User: The target is an isomerase from Pseudomonadota, possibly one domain of it: MLIDPLVEFFESVSPETVSRIADLYAVDARFKDPFNDVNGVPAIEHIFRHMFTQVEAPRFVVSERIVQGDSAMLVWTFEFGVRVGKTVRPQLVNGVTHFQFNCEGKVSLHRDYWDTGEELYMKLPVLGWLLRALKRRLAA

The starting minibinder is: FFFFFFFGEGGNAFLRHLREMTKNLFLLYKIVFPDKSDEDAEKYVEKYLKYVDKIEDSGNPELYAELFFFN

Modelled complex:
Amino acid sequence: MLIDPLVEFFESVSPETVSRIADLYAVDARFKDPFNDVNGVPAIEHIFRHMFTQVEAPRFVVSERIVQGDSAMLVWTFEFGVRVGKTVRPQLVNGVTHFQFNCEGKVSLHRDYWDTGEELYMKLPVLGWLLRALKRRLAA
Amino acid sequence: FFFFFFFGEGGNAFLRHLREMTKNLFLLYKIVFPDKSDEDAEKYVEKYLKYVDKIEDSGNPELYAELFFFN
């Protein structure tokens, strides 16, 4: 299935395998996440190579695959380490990627959805305090 | 998961996003704490802005990592 090579790529991604993006993605594919919205294989490769410079031992674990026609959704966890002084602190982000495939079976759209509030902003000093207070007021 | 990558290389996207959040922080504070004064809300916004300025002025990747895991 079209999703199988993508799952394998993400779960085994390394600096050496980033070049496989050119085989899996359309040359003009759109890549969108909470901070990026770019087009084209070179820009997408840059995002993945850049990731390895920012975090330790990044690893995707795909827990669910949902496929319908030329669309797919991958439910994943992204595990990584962040170096703080002499220690590496483990982190985990939960998310979903929406893929669309073109008529050649290549990815034409890659869009990551993850909760920036829960996974990022609520962890920040000052801002996180206010957002956690808001969350408490809005909770059922 | 990719938000850290731009933060380390130029810091512009993350810091720009943090500054843009100030547009609504006064209102958000008043929603969360409706009994607090406008002056209290202004003090909070000033505290946030001083914090963002400190991050931007430091240019220190380790400070950003500590902020992420301060919780």
């Amino acid at each position: 299935m079209l999703i199988d090579p993508l799952v394998e790529f993400f779960e085994s991604v390394s600096p050496e395998t980033v070049s496989r993006i050119a085989d899996l993605y359309a040359v003009d594919a759109r890549f969108k996440d909470p901070f990026n919205d770019v087009n084209g294989v070179p820009a997408i490769e840059h995002i993945f190579r850049h990731m390895f410079t920012q975090v330790e031992a990044p690893r995707f674990v795909v827990s669910e695959r949902i496929v319908q026609g030329d669309s797919a959704m991958l439910v994943w966890t992204f595990e990584f380490g962040v170096r703080v002084g002499k220690t590496v602190r483990p982190q985990l982000v939960n998310g979903v990627t929406h893929f669309q495939f073109n008529c050649e079976g290549k990815v034409s759209l890659h869009r990551d959805y993850w909760d920036t509030g829960e996974e990022l902003y609520m962890k920040l000093p000052v801002l996180g305090w206010l957002l956690r207070a808001l969350k408490r007021r809005l909770a059922a | 998961f990719f938000f850290f990558f731009f933060f380390g290389e130029g810091g512009n996207a993350f810091l720009r996003h943090l500054r843009e959040m100030t547009k609504n922080l006064f209102l958000l504070y008043k929603i969360v704490f409706p009994d607090k004064s406008d002056e209290d809300a202004e003090k909070y916004v000033e505290k946030y802005l001083k914090y963002v300025d400190k991050i931007e002025d430091s240019g220190n990747p380790e400070l950003y990592a500590e902020l992420f895991f301060f919780n």

Expert: All structures and binding changes here are computed predictions, with no measurement to confirm them.

User: Round 1 edits the binder with Phe1Ile, Tyr29Phe and Val32Glu. What happens?

Expert: These edits are predicted to weaken binding greatly, so the starting design remains the baseline. There, binder Phe1 nestles against target Phe60, Trp76 and Phe78, while in helix 1, Tyr29 touches target Trp129 and Val32 meets target Leu130, Ala133 and Leu134. The variant has no reliable pose, but a charged glutamate plausibly suits that last, nonpolar patch poorly.

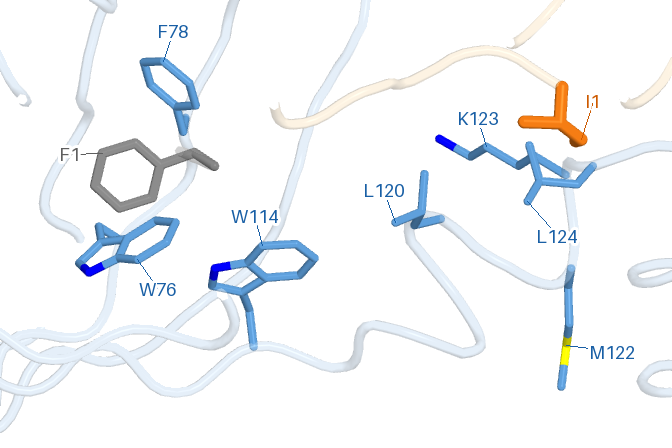
Phe1Ile overlaid on the earlier pose, with the old side chain gray, the new one orange and target residues, including Trp76 and Phe78, blue. Here and below, any dashes link polar atoms that lie close in one sampled model; the text counts only contacts that most of the models share.

User: What about Gly8Asn, Tyr44Trp and Tyr48Phe in round 2?

Expert: Binding is predicted to weaken, and the baseline stays. Both helix 2 tyrosines rest against target Val126, and binder Tyr44 hydrogen-bonds to its backbone, whereas binder Gly8 has no stable contact. Tryptophan may be unable to reproduce that bond, though the variant cannot be placed with confidence.

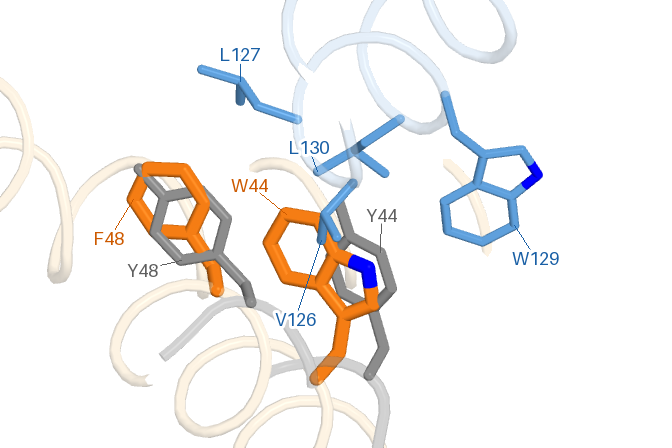
Tyr44Trp and Tyr48Phe beside target Val126, Leu127, Trp129 and Leu130.

User: Round 3 brings Phe2Pro, Ala13Val and Phe70Ala. How do they fare?

Expert: They are predicted to strengthen binding, and all three enter the baseline. Binder Phe2 only grazes target Trp114, but proline fits against target Phe78, Val93 and Trp114, suggesting that a compact ring suits this hydrophobic site. In helix 1, Val13 gains target Phe35. Binder position 70 gives up target Pro125, while neighboring Phe69 gains a backbone hydrogen bond to target Arg89. No single edit can take the credit.

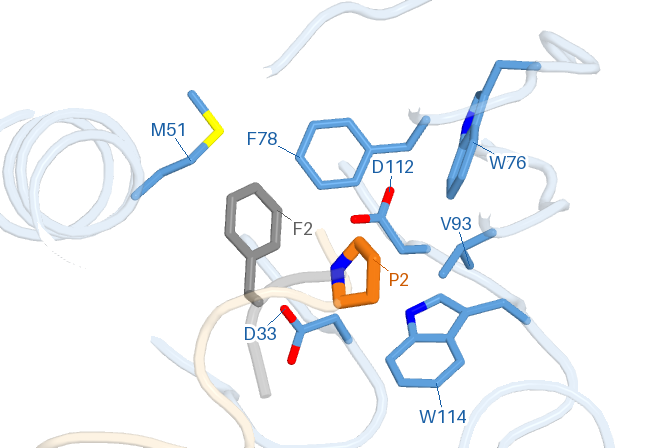
Phe2Pro among target Phe78, Val93 and Trp114.

User: And round 2's successor, round 3, now sets the comparison for round 4's Phe1Leu, Leu25Val and Glu62Asn?

Expert: Yes, and predicted binding is about the same, so these edits are dropped. Binder Leu1 retains contact with target Phe48 and Phe60, although the backbone bonds to target Asp33 and Asp112 disappear. Another hydrophobic side chain apparently can serve here. Binder position 25 remains marginal, and position 62 loses a hydrogen bond to target Gly85.

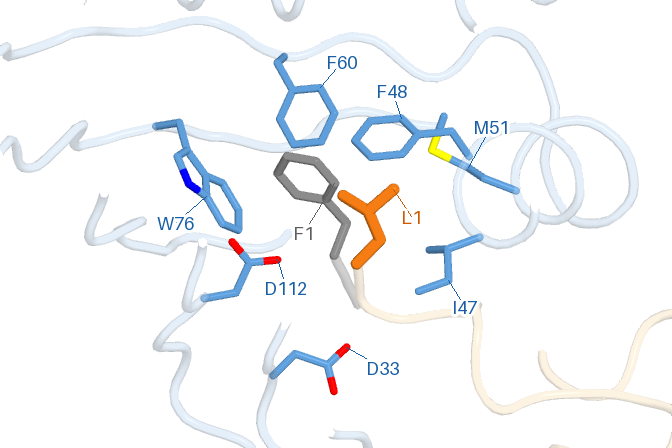
Phe1Leu near target Phe48, Phe60 and Asp112.

User: What does Phe69Ser do in round 5?

Expert: It leaves predicted binding essentially unchanged, and the baseline stands. In helix 3, Phe69 lies against target Val82, Arg89 and Gln91, whereas serine only brushes Arg89. The pose shifts and binder Phe68 picks up target Val82, which may help compensate for the missing ring.

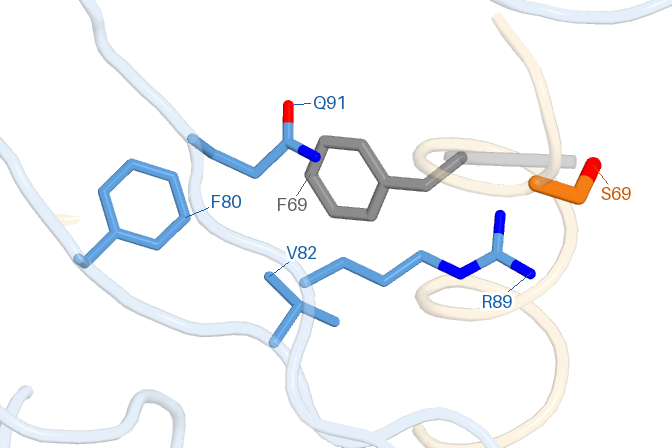
Phe69Ser beside target Val82, Arg89 and Gln91.

User: Round 6 combines Phe4Thr, Phe69Tyr and Ala70Asp. What follows?

Expert: No real change in binding is predicted, and none is kept. In the binder's opening loop, Thr4 gains a contact with target Ile47. At the other end, binder Tyr69 holds only target Arg89, and Asp70 scarcely reaches target Lys123. The gains and losses may cancel.

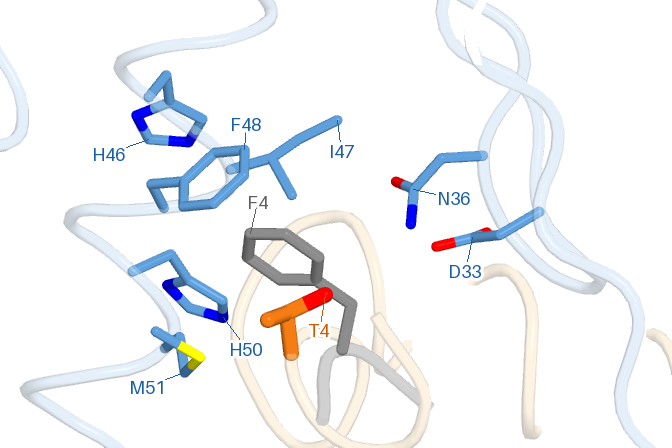
Phe4Thr near target His46, Ile47 and Met51.

User: How about Tyr44Val, Ala65Met and Glu66Tyr in round 7?

Expert: The set is predicted to weaken binding and is discarded. Baseline Tyr44 contacts target Val126, Trp129 and Leu130, while binder Ala65 and Glu66 sit by target Val84. Valine lacks tyrosine's reach and hydrogen-bonding hydroxyl, a possible cause, but there is no dependable pose to check.

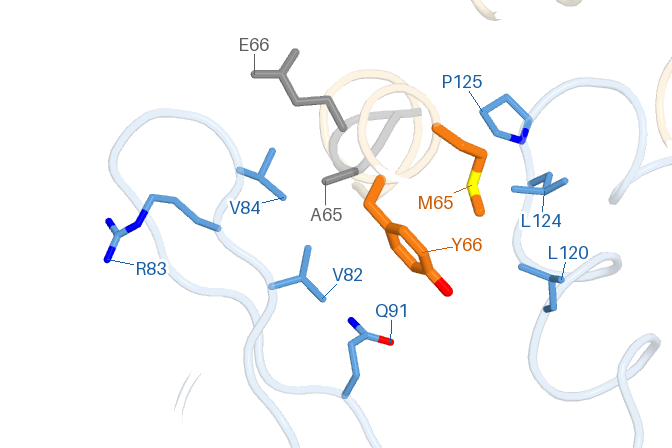
Glu66Tyr and Ala65Met overlaid on the earlier pose near target Val82, Arg83 and Val84.

User: Round 8 has Phe14Asn, Val32Phe and Glu66Thr. What is the result?

Expert: Predicted binding weakens sharply, so the baseline holds. Binder Phe14 normally covers target Leu120, Tyr121 and Leu124, a greasy surface ill suited to asparagine. Phenylalanine at binder position 32 might crowd target Leu130 and Leu134, and Thr66 could alter the contact with target Val84. Without a trustworthy pose, these remain guesses.

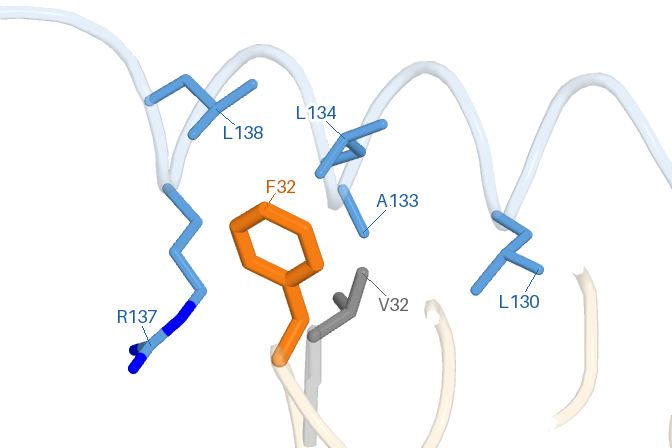
Val32Phe overlaid on the earlier pose beside target Leu130, Ala133 and Leu134.

User: What does Phe68Met do in round 9?

Expert: This edit is predicted to strengthen binding and joins the baseline. In helix 3, phenylalanine touches target Leu120 and Leu124, while methionine keeps only Leu124. Elsewhere, binder Leu18 gains target Tyr121 and binder Phe33 loses target Ala133. A flexible, slimmer side chain may let the helices settle better, though the contacts alone do not explain the gain.

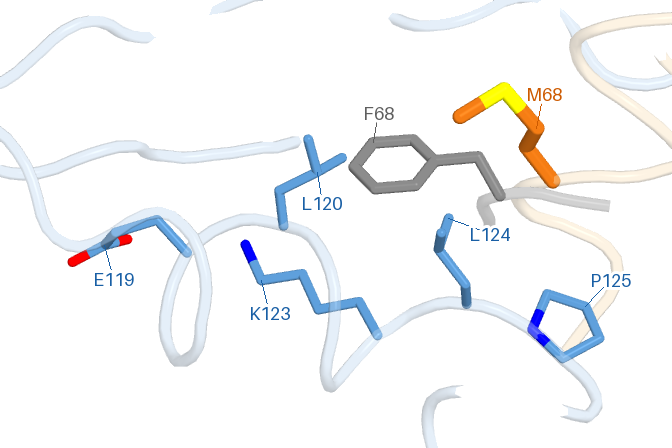
Phe68Met beside target Leu120 and Leu124.

User: And Glu9Arg, Leu28Ile and Phe33Tyr in round 10?

Expert: Binding is predicted to stay level, so they are not carried forward. Binder Ile28 sits more closely against target Leu130 and Leu134 than leucine does, and Tyr33 preserves the ring contact with target Trp129. However, binder Tyr29 loses that tryptophan, and Arg9 hardly engages the target.

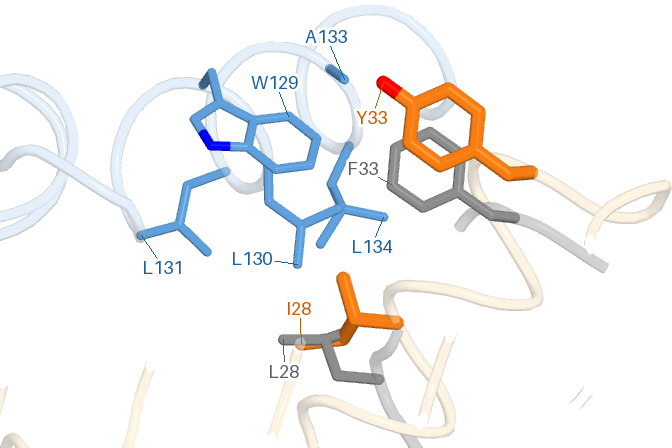
Phe33Tyr and Leu28Ile near target Trp129, Leu130 and Leu134.

User: Round 11 brings Phe7Gly, Glu9Pro and Leu28Ile. How do they fare?

Expert: Together they are predicted to strengthen binding greatly, making a new baseline. Binder Gly7 gives up the ring's contact with target Gln54, Pro9 gains target His46, and Ile28 again meets target Leu130 and Leu134. The opening loop also gains a backbone bond from Phe1 to target Trp114, and contacts from Pro2 to target Phe80 and Phe3 to target Phe31. Glycine may permit a turn while proline steadies the start of helix 1. Since Leu28Ile also appears in neutral round 10, the other two edits seem likelier contributors.

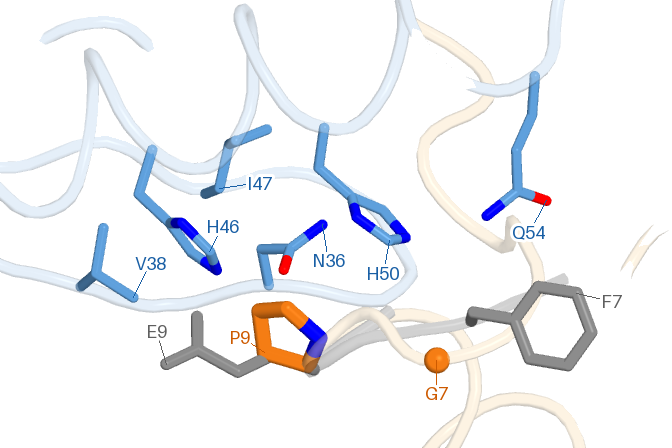
Glu9Pro and Phe7Gly near target His46, His50 and Gln54.

User: What about Pro2Phe, Tyr44Arg and Asn71Asp in round 12?

Expert: They are predicted to weaken binding severely and are dropped. No convincing pose emerges. Phenylalanine may overfill binder Pro2's site by target Phe78 and Trp114, and arginine brings charge to the patch around target Val126. Aspartate also lacks the side-chain amide that Asn71 can offer the backbone of target Lys123.

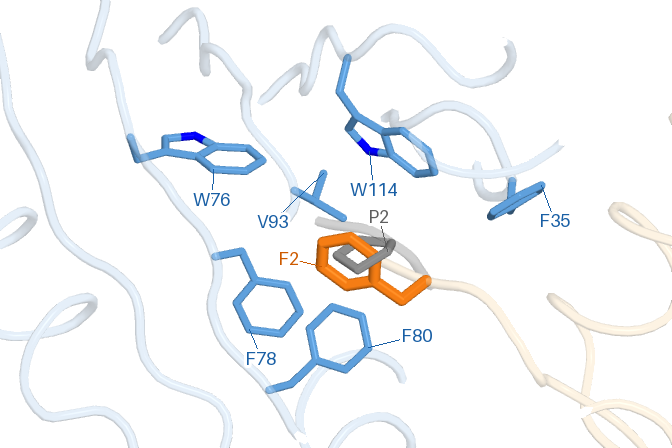
Pro2Phe among target Phe78, Phe80, Val93 and Trp114.

User: Round 13 combines Pro2His, Met21Leu and Leu63Glu. What happens?

Expert: Predicted binding barely moves, and the baseline is retained. Binder His2 trades proline's largely aromatic surroundings for target Met51. In helix 1, Leu21 keeps target Leu127 but loses Tyr121, while binder position 63 stays out of contact. The contacts do not explain why these losses cost so little.

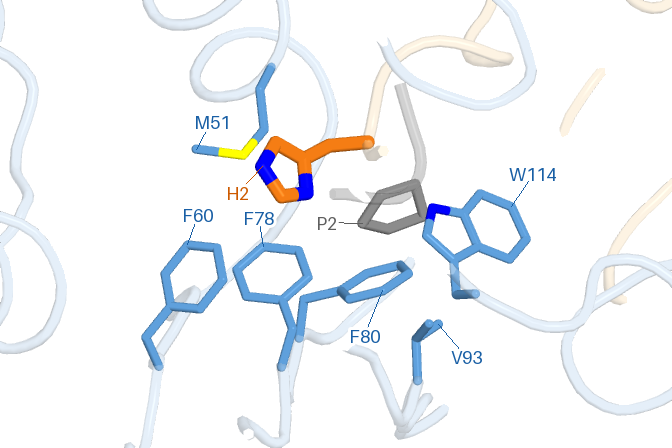
Pro2His near target Met51, Phe78 and Trp114.

User: What does Phe4Pro do in round 14?

Expert: It has no appreciable effect on predicted binding and is not kept. Proline in this loop position still touches target Phe35 and Leu120, losing Trp114, while binder Phe1 exchanges some partners. A smaller nonpolar ring seems sufficient here.

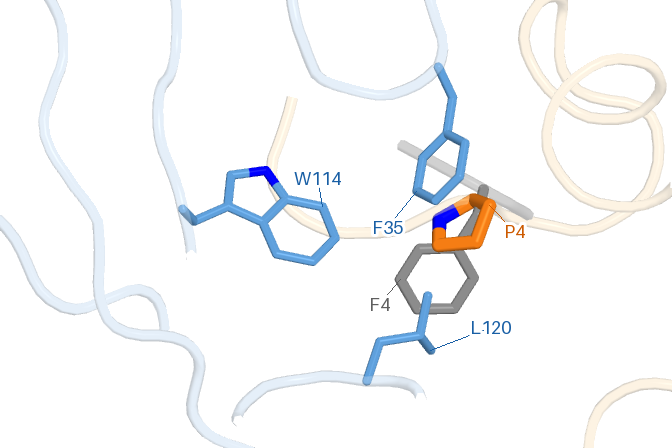
Phe4Pro beside target Phe35, Trp114 and Leu120.

User: And Phe1Tyr, Phe6Ala and Glu66Phe in round 15?

Expert: Binding is predicted to weaken, leaving the baseline in place. The pose shifts, and binder Tyr1 leaves the pocket of target Phe10, Phe48, Phe60 and Trp76 for Ile47 and Met51, perhaps because its hydroxyl is costly to bury. Binder Ala6 loses backbone bonds to target His50 and Gln54, and position 66 moves from target Val84 to Gln91.

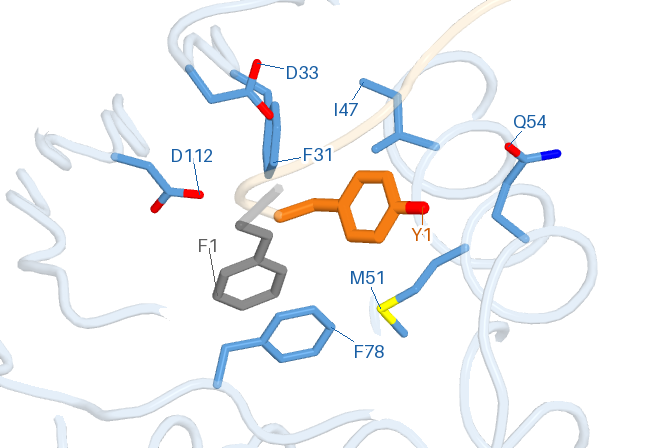
Phe1Tyr near target Ile47, Met51 and Asp112.

User: Round 16 has Glu66Ala, Phe69Asn and Asn71Asp. What follows?

Expert: This trio is predicted to weaken binding substantially and is set aside. Binder Ala66 swaps target Val84 for Pro125, Asn69 loses target Val82 and Gln91, and Asp71 loses the hydrogen bond to target Lys123. Because serine is tolerated at binder position 69 in round 5, losing that ring is probably not the whole explanation.

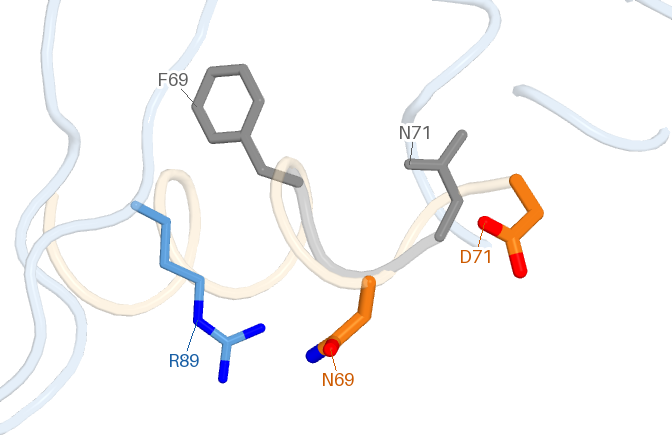
Phe69Asn and Asn71Asp with target Arg89, the old binder overlaid on the new pose.

User: What does Met21Leu do in round 17?

Expert: Predicted binding weakens greatly, so methionine stays. It spans target Tyr121 and Leu127, whereas the shorter, branched leucine merely skims Leu127. The binder's opening loop also loses contacts with target Phe31 and Phe80. Reach may matter, but the same edit is tolerated alongside two others in round 13, so its cost appears to depend on context.

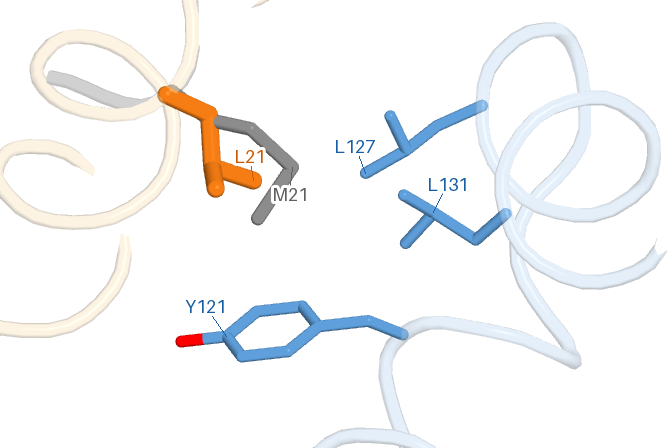
Met21Leu beside target Tyr121, Leu127 and Leu131.

User: How about Gly10His, Pro61Trp and Leu67Asp in round 18?

Expert: They are predicted to weaken binding sharply, and none is adopted. Binder His10 touches target His46 but loses glycine's backbone bond to target Asn36. In helix 3, two previously marginal positions now make contact, Trp61 with target Val82 and Asp67 with target Pro125. Added bulk may displace the opening loop, which loses its bond to target Trp114, and a charge against proline may be unfavorable.

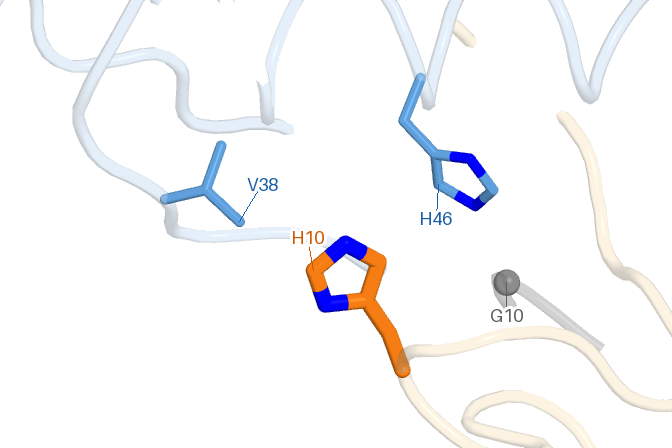
Gly10His near target Val38 and His46, the old binder overlaid on the new pose.

User: Which design is best overall?

Expert: The baseline from round 11, which is predicted to bind far more strongly than the start. It carries Phe2Pro, Phe7Gly, Glu9Pro, Ala13Val, Leu28Ile, Phe68Met and Phe70Ala.

Its sequence is: FPFFFFGGPGGNVFLRHLREMTKNLFLIYKIVFPDKSDEDAEKYVEKYLKYVDKIEDSGNPELYAELMFAN

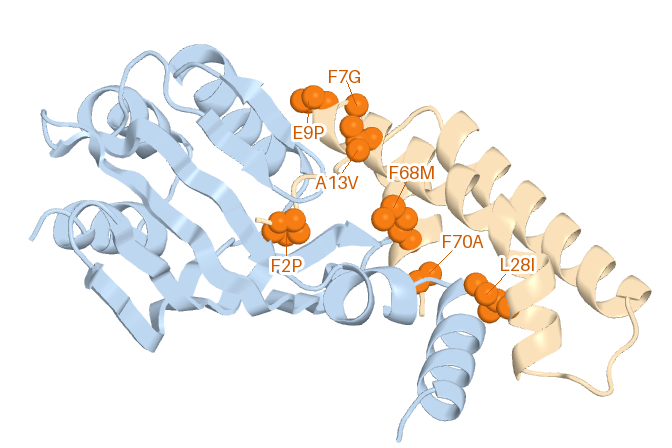
The whole final complex, with the target pale blue, the binder pale orange and side chains that differ from the start as orange spheres.

User: What does this target want from a binder?

Expert: The predictions favor a hydrophobic opening loop seated in the target's aromatic pocket, with binder Phe1, a compact Pro2, Phe3 and Phe5, secured by backbone hydrogen bonds. They favor Gly7, Pro9 and Gly10 where that loop meets helix 1.

Along that helix, nonpolar Val13, Phe14, Met21, Ile28 and Val32 cover target Phe35 and the surface from Leu120 to Leu134. Binder Tyr44 supplies both a ring and a hydrogen bond at target Val126, flexible Met68 suits target Leu124, and Asn71 bonds to the backbone of target Lys123. Binder positions 4 and 69 can do without their aromatic rings.

The predictions disfavor leucine alone at binder position 21. They also argue against tyrosine at 1, bulk at 10, charge or bulk at 32, replacing Tyr44 and aspartate at 71, although those warnings come from combined edits and are less certain.